The starting design is an antibody Fv set against a helix-turn-helix DNA binding domain protein from an unclassified Benedictvirus.

Target: MDTSSTERTDRVVINLVVELDLEEYARGFGLVGARSARDDLKKIVLYTVQNELQRMGLQRCTIYRR

Starting design: VH: QVQLVQSGAEVKKPGSSVKVSCKASGGTYKRLIISWVRQAPGQGLEWMGWILFLGGITNYAQKFQGRVIITADESSNTAYMELNSLKSEDTAVYYCAKVRGPDPEEPDSEYADDLDIWGQGTMVTVSS VL: DIVLTQTPLSLPVSLGDQASISCRSSQSLVDVDGDTFLHWYLQKPGQSPKLLIYKVSNRESGVPDRFSGSGSGTDFTLKISRVEAEDLGVYFCSQADELLRFTFGAGTKLELK

In silico complex, binder last:
């Protein structure tokens, strides 16, 4: 992750719940099955947040699941 | 079956930019993610970044952040990788590769996140 | 960043030999769901890399059963039970993290003695 030993890194824990129709999600994105839809949503949330943090200039910032 | 066809070889001068295209055909997935990987002569593989076509979401390797721009045209299923401020050490074959998504014909198929289909590669030579 | 260390870097063989290639990760590759996204690619001379094994031990369609992958955590192995001429080339291990950030081992060249 951050390779600089002299730079400060803090952890911010965020807990989220998404309420949606997983079958509707699956149809809209060419997925089959509710589990595939659930896994895809988890990936998209991570990708989207990381992308936005980088676009905001927070390029040494990373996101991960715990 | 998805195929990835890249644009042709390029010879560039230091300080210039290159833009390589990668056209995906034969697939219908809305979740197309194209990753770019380069290989300098006689060297290993180096990941540069990826783009998710839907939404234009990108992620770049830190080494290339600020120099690489990856874009996509959904209407043509074509990804582009632009590398700016070229140096001689950027001489390499540049590959595009598809990240494996779920099989649309198999319910709840697993994500493997491997690079299952690769383009033929584009040689970019940077010399003065 | 996750570092993948392959050994050996060069593996001279005779046809029919068993071959074994090691890939060691600088940190555990097991994600929060218990999945391990460690893959193996073969690059034959003059060709693009081609997927052989995904998620440690799963053979890609069309890959002969003489190829097998194994390992867990940080230590992974690719084995070829009887090397054939079409198996010659450079083998790369690779990992993908949860953000699809890829890293590759340096490669192992499988070549004739």
């Amino acid at each position: 992750m951050d390779t600089s030993s002299t730079e400060r890194t803090d952890r911010v824990v965020i807990n989220l719940v998404v309420e949606l129709d997983l079958e509707e999600y699956a149809r809209g994105f060419g997925l089959v099955g509710a589990r595939s839809a659930r896994d895809d949503l988890k990936k998209i949330v991570l990708y989207t947040v990381q992308n936005e943090l980088q676009r905001m200039g927070l390029q040494r910032c990373t996101i991960y699941r715990r | 079956q998805v195929q990835l066809v890249q644009s042709g070889a390029e010879v560039k001068k230091p300080g210039s930019s290159v833009k390589v295209s990668c056209k995906a055909s034969g697939g219908t997935y809305k979740r197309l993610i194209i990753s770019w990987v380069r290989q300098a002569p006689g060297q290993g593989l180096e990941w540069m970044g990826w783009i998710l076509f839907l939404g234009g979401i990108t992620n770049y390797a830190q080494k290339f952040q600020g120099r690489v721009i990856i874009t996509a045209d959904e209407s043509s299923n074509t990804a582009y990788m632009e590398l700016n401020s070229l140096k001689s050490e950027d001489t390499a074959v540049y590959y595009c590769a598809k990240v494996r998504g779920p099989d649309p014909e198999e319910p709840d198929s697993e994500y493997a996140d491997d690079l299952d289909i690769w383009g033929q590669g584009t040689m970019v030579t940077v010399s003065s | 960043d996750i570092v993948l260390t392959q050994t050996p870097l060069s593996l001279p063989v005779s046809l029919g030999d068993q071959a074994s290639i090691s890939c060691r990760s600088s940190q555990s590759l097991v994600d929060v769901d218990g999945d391990t996204f460690l893959h193996w690619y073969l690059q034959k001379p003059g060709q693009s890399p081609k997927l052989l094994i995904y998620k440690v031990s799963n053979r890609e369609s069309g890959v002969p059963d003489r190829f097998s992958g194994s390992g867990s955590g940080t230590d992974f192995t690719l084995k070829i039970s009887r090397v054939e001429a079409e198996d010659l080339g450079v083998y790369f291990c690779s990992q993908a993290d949860e953000l699809l950030r890829f890293t590759f081992g340096a490669g192992t060249k499988l070549e004739l003695k």

Residues are numbered sequentially along each chain. The effects described here come from computed structures and are unverified predictions, with nothing measured.

Heavy-chain CDR-H1 and CDR-H3 cover the target's loop around Val32 and the helix carrying Asp40 and Lys43. CDR-H2 and light-chain CDR-L3 meet further along that helix, at target Tyr47, while acidic light-chain residues gather around target Arg65.

## Candidate 1: CDR-H3

Heavy-chain Asp108Asn is predicted to be tolerated, with no real change, so the parent stays. Like aspartate, asparagine hydrogen-bonds to the backbone of target Val32, Arg35 and Ser36, although light-chain Leu99 loses touch with target Tyr47. The negative charge appears dispensable here.

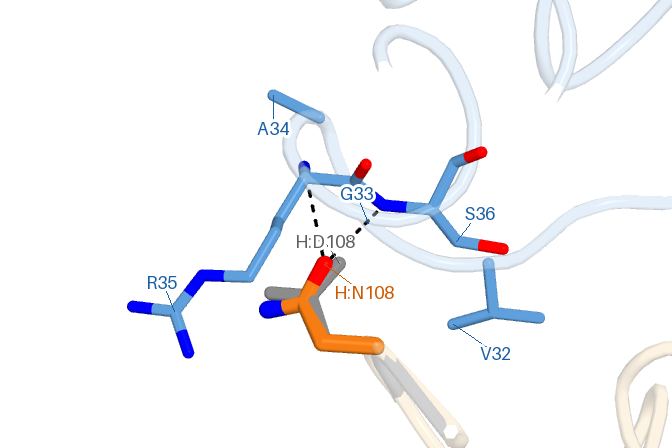
Heavy-chain Asp108Asn beside target Val32 to Ser36, with the old side chain gray, the new one orange and the target blue. The close-ups each come from a single predicted structure, whose polar contacts are dashed; the text follows the consensus of the predictions, so the two can differ.

## Candidate 2: both chains

Heavy-chain Thr58Glu and Tyr111His, with light-chain Asp31Tyr and Asp33Asn, are disfavored by the calculation. Glu58 gains a salt bridge to target Arg55, and His111 hydrogen-bonds to target Asp39 instead of Asp40. Both light-chain salt bridges to target Arg65 disappear, a plausible cost, though the mutations cannot be judged separately.

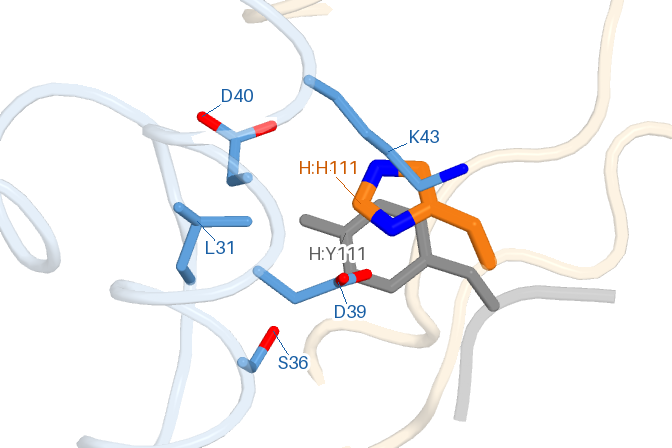
Heavy-chain Tyr111His with target Asp39, Asp40 and Lys43.

## Candidate 3: CDR-H3

Heavy-chain Pro107Val is predicted to bind better and becomes the parent. Both residues rest against target Val32, so the contacts do not explain the gain. Valine may let the loop settle more comfortably than the rigid proline ring does.

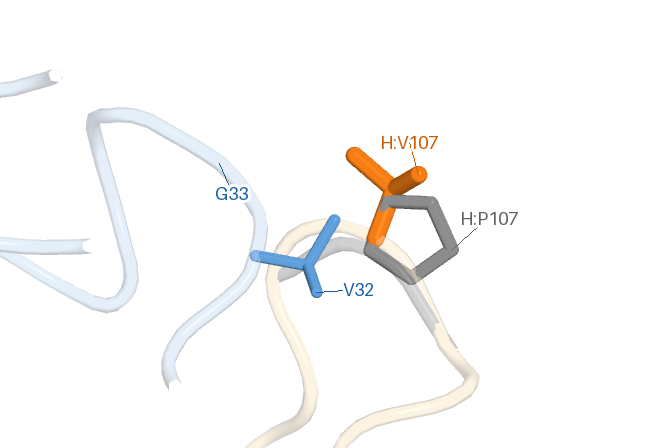
Heavy-chain Pro107Val next to target Val32 and Gly33.

## Candidate 4: CDR-L1

For light-chain Val32Ser, the predicted effect is negative. Valine lies against target Arg65 and Arg66, whereas serine only grazes Arg65. Light-chain Glu98 also loses its packing and backbone hydrogen bond there. Arginine has a long nonpolar stem, which valine's shape probably suits.

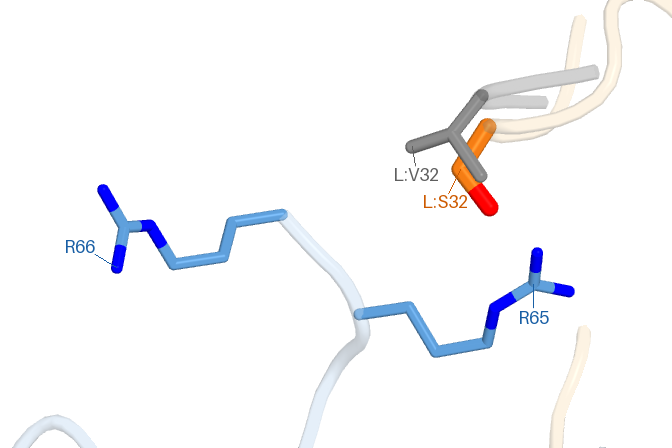
Light-chain Val32Ser with target Arg65 and Arg66.

## Candidate 5: CDR-H1, H2 and L3

Heavy-chain Arg31Ala and Ile57Leu plus light-chain Glu98Phe are predicted to be very damaging. The complex can no longer be modelled with confidence. In the parent, Arg31 pairs with target Asp40, Glu98 pairs with target Arg65, and Ile57 sits on the helix. Removing both charges is a likely cause.

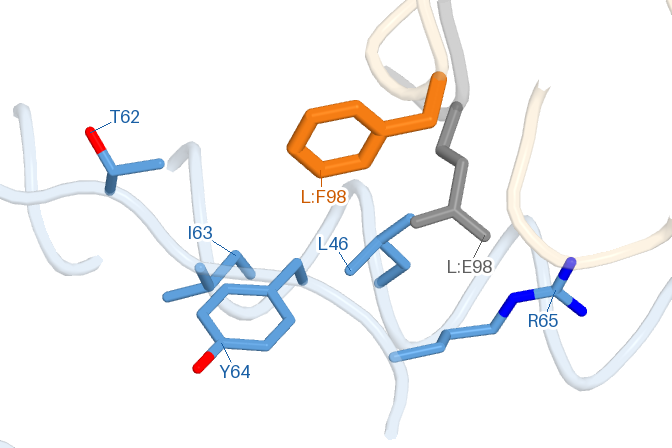
Light-chain Glu98Phe with target Leu46 and Thr62 to Arg65.

## Candidate 6: CDR-H3, L1 and L3

The calculation strongly disfavors heavy-chain Asp108Ser with light-chain Val32Ile and Leu99Pro. No reliable pose emerges. Serine may be too short for Asp108's hydrogen bonds, and proline could distort the loop where Leu99 meets target Leu46, Tyr47, Gln50 and Ile63. The part played by Ile32 is unclear.

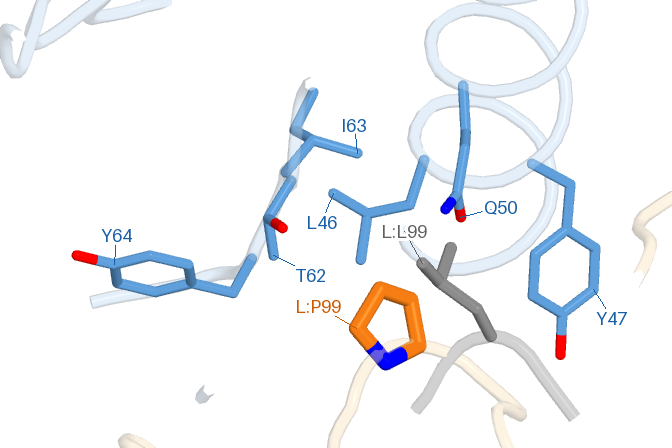
Light-chain Leu99Pro near target Leu46, Tyr47, Gln50 and Ile63.

## Candidate 7: CDR-H1 and H3

Heavy-chain Lys30Asn, Glu106Tyr and Asp108Trp are predicted to bind worse. None of the new residues holds a steady contact. Lys30's hydrogen bond to target Gly28 goes, as do all the bonds from position 108, and heavy-chain Val107 leaves target Val32. Tryptophan is probably too bulky for a site that accepts aspartate or asparagine.

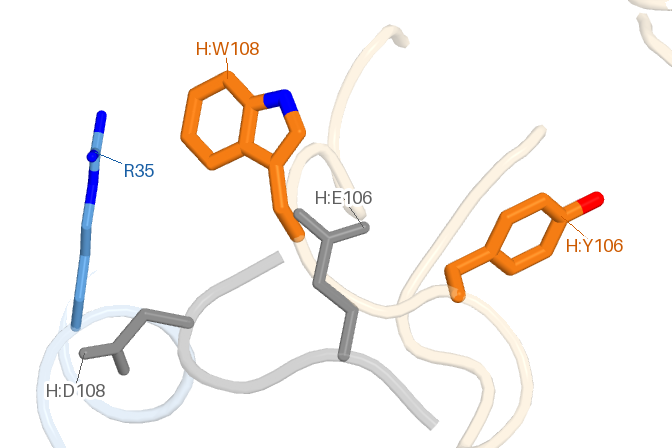
Heavy-chain Asp108Trp and Glu106Tyr with target Arg35, the old binder laid onto the new pose.

## Candidate 8: CDR-H2 and H3

Heavy-chain Leu52Ile, Thr58Leu and Tyr111Phe are favored by the calculation, and all are carried forward. Ile52 reaches target Tyr47, while Leu58 keeps the backbone hydrogen bond to target Asn51. Phe111 gives up tyrosine's hydrogen bonds but still lies across target Asp39, Asp40 and Lys43. Heavy-chain Tyr29 now hydrogen-bonds to that aspartate at position 40, perhaps standing in for the lost hydroxyl. Credit belongs to the set as a whole.

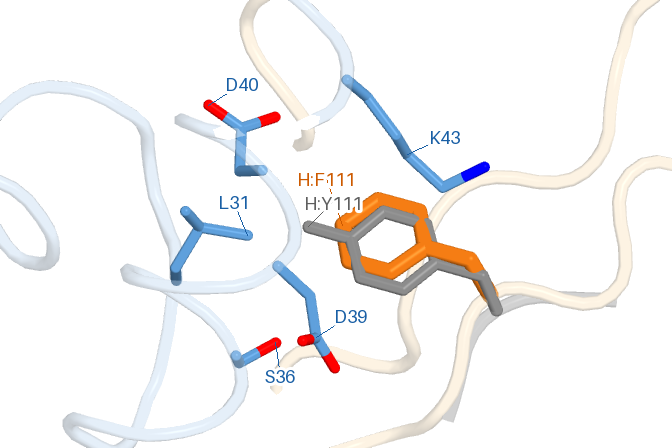
Heavy-chain Tyr111Phe with target Ser36, Asp39, Asp40 and Lys43.

## Candidate 9: CDR-H1, H2 and L1

Combining heavy-chain Tyr29Phe, Arg31Trp and Asn59Thr with light-chain Val32Asp has a strongly negative predicted effect. The binder's placement becomes uncertain. The mutations remove the hydroxyl and the positive charge that engage target Asp40, along with the valine against target Arg65, and any of these losses could contribute.

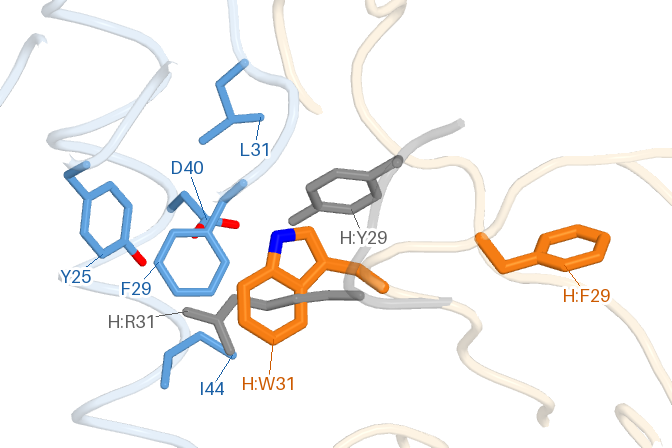
Heavy-chain Arg31Trp and Tyr29Phe near target Tyr25, Phe29 and Asp40.

## Candidate 10: CDR-H2, H3 and L3

Heavy-chain Ile52Glu, Asn59Arg and Glu106Asn, together with light-chain Leu100Tyr, are predicted to bind far worse. There is no trustworthy pose to inspect. Ile52 and Leu100 both touch target Tyr47 in the parent, so a charge and a larger ring may fit poorly there. Asn59 and Glu106 had only glancing contacts.

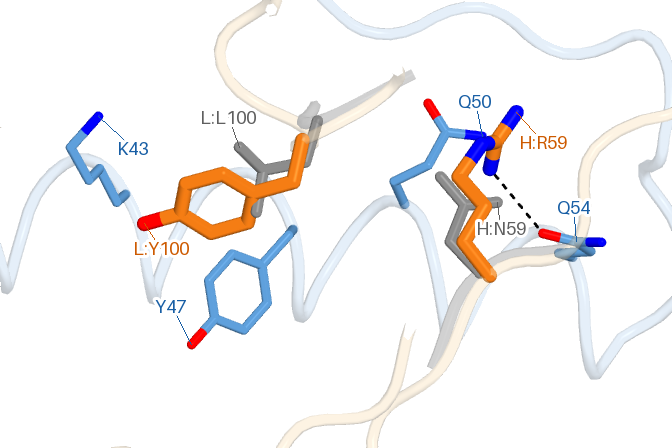
Heavy-chain Asn59Arg and light-chain Leu100Tyr with target Tyr47, Gln50 and Gln54.

## Candidate 11: the heavy-chain loops

Heavy-chain Thr28Asn, Leu54Lys, Asn59Leu and Ala112Thr are predicted to be advantageous, giving a new parent. Leu59 settles against target Gln50, which asparagine only brushed, and Asn28 just reaches target Gly30. Thr112 makes no steady contact, position 54 lets go of target Phe29, and heavy-chain Ile52 leaves target Tyr47. Leucine's packing may help, but these mixed changes explain the gain only partly.

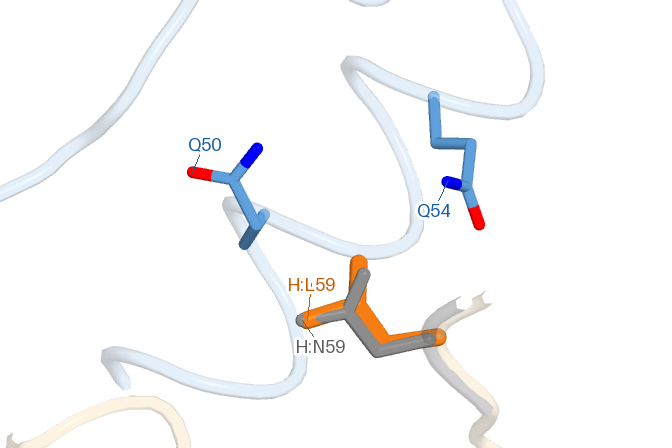
Heavy-chain Asn59Leu beside target Gln50 and Gln54.

## Candidate 12: CDR-H2 and L3

Heavy-chain Ile57Tyr and Leu58Thr with light-chain Leu100Arg are strongly disfavored. Ile57 spans target Ile44, Tyr47, Thr48 and Asn51, but tyrosine contacts only Thr48. Thr58 retains the backbone bond to target Asn51. Tyr57 and Arg100 add hydrogen bonds to target Thr48 and Tyr47 respectively, while light-chain Asp31 loses its salt bridge. The new polar bonds seem a poor exchange for close nonpolar packing.

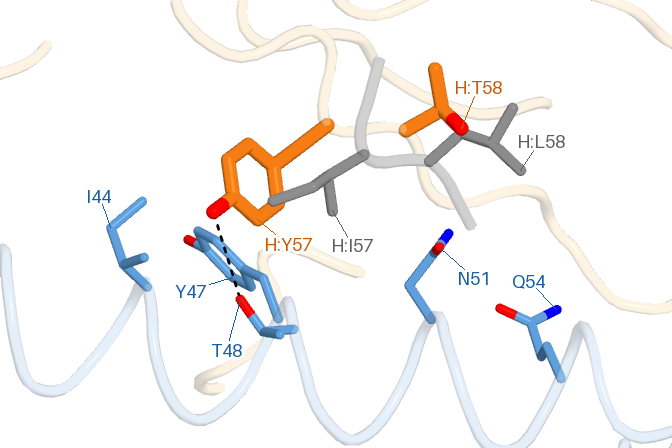
Heavy-chain Ile57Tyr and Leu58Thr along target Ile44, Tyr47, Thr48 and Asn51.

## Candidate 13: CDR-H1, H3 and L3

The predicted effect of heavy-chain Asn28Tyr, Tyr29Phe and Asp113Leu plus light-chain Leu99Ile is negative. Neither new aromatic ring holds a contact, and Leu113 touches target Lys43 without the former salt bridge. Ile99 keeps only target Gln50, and neighboring Glu98 loosens its hold on target Arg65. Isoleucine's earlier branching may shorten its reach, though the lost polar bonds could matter as much.

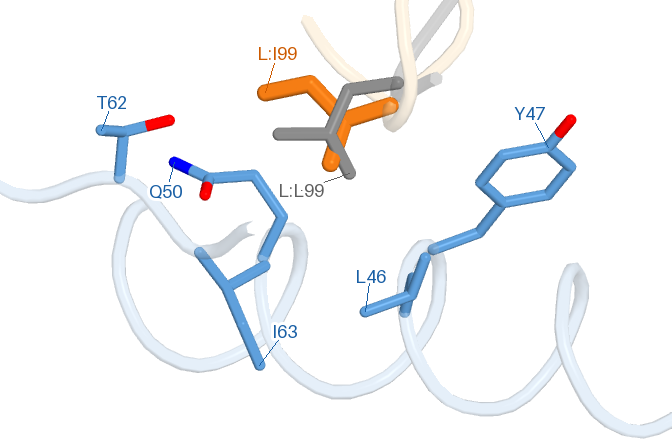
Light-chain Leu99Ile with target Leu46, Tyr47, Gln50 and Ile63.

## Candidate 14: CDR-H1, H2 and L3

Heavy-chain Arg31Lys and Trp50Leu with light-chain Leu100Tyr are predicted to be severely damaging. The model cannot place the binder confidently. Lysine keeps the charge but may not bridge target Tyr25 and Asp40 as arginine does. The other mutations both reshape the packing around target Tyr47, so the cause remains open.

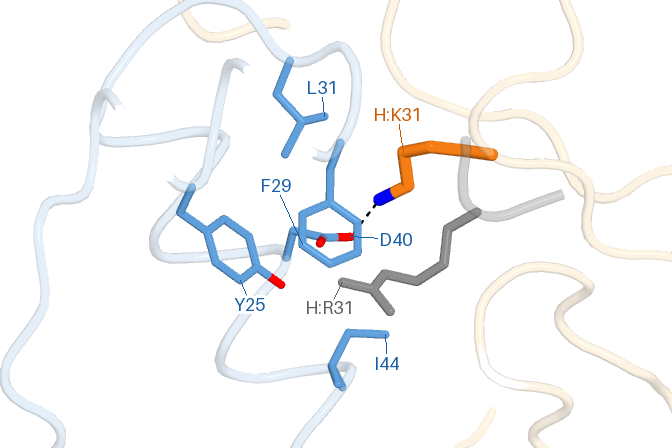
Heavy-chain Arg31Lys with target Tyr25, Phe29, Asp40 and Ile44.

## Candidate 15: CDR-H3

Heavy-chain Asp103Ser is predicted to be neutral and is not kept. Neither side chain makes steady contact with the target, which probably explains the indifference.

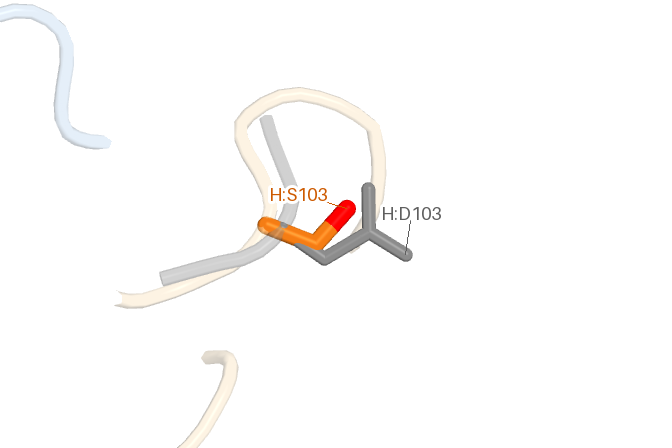
Heavy-chain Asp103Ser, with no target residue close enough to draw.

## What this target wants

Candidate 11 is the best design overall, predicted to bind far better than the start and with a confidently modelled interface. Its mutations are all heavy-chain: Thr28Asn, Leu52Ile, Leu54Lys, Thr58Leu, Asn59Leu, Pro107Val, Tyr111Phe and Ala112Thr.

Final design: VH: QVQLVQSGAEVKKPGSSVKVSCKASGGNYKRLIISWVRQAPGQGLEWMGWIIFKGGILLYAQKFQGRVIITADESSNTAYMELNSLKSEDTAVYYCAKVRGPDPEEVDSEFTDDLDIWGQGTMVTVSS VL: DIVLTQTPLSLPVSLGDQASISCRSSQSLVDVDGDTFLHWYLQKPGQSPKLLIYKVSNRESGVPDRFSGSGSGTDFTLKISRVEAEDLGVYFCSQADELLRFTFGAGTKLELK

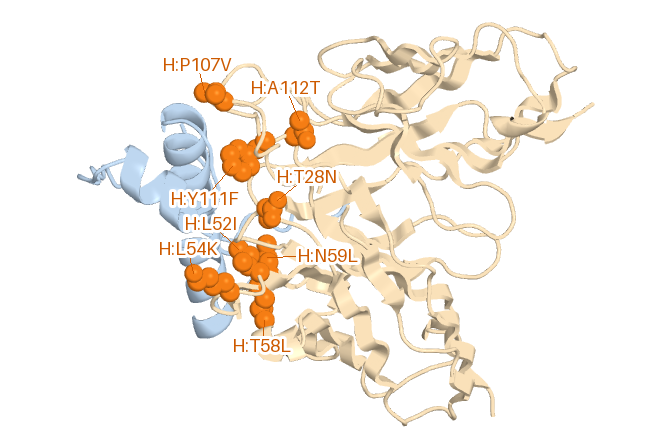
The final complex, with the target pale blue, the binder pale orange and the mutated side chains as orange spheres.

The predictions favor a nonpolar center around target Tyr47, built from heavy-chain Trp50 and Ile57 and light-chain Leu99 and Leu100, with heavy-chain Leu59 alongside. Polar partners flank it: heavy-chain Tyr29 and Arg31 for target Asp40, heavy-chain Asp113 for target Lys43, and light-chain Asp31, Asp33 and Glu98 for target Arg65.

Single mutations give the firmest guidance, favoring valine at heavy-chain 107 and light-chain 32 and allowing aspartate or asparagine at heavy-chain 108. Heavy-chain 111 appears to need an aromatic ring more than a hydroxyl. On the less certain evidence of combined mutations, the predictions argue against removing salt bridges, replacing heavy-chain Arg31, adding bulk at heavy-chain 108, or placing charges or larger rings against target Tyr47.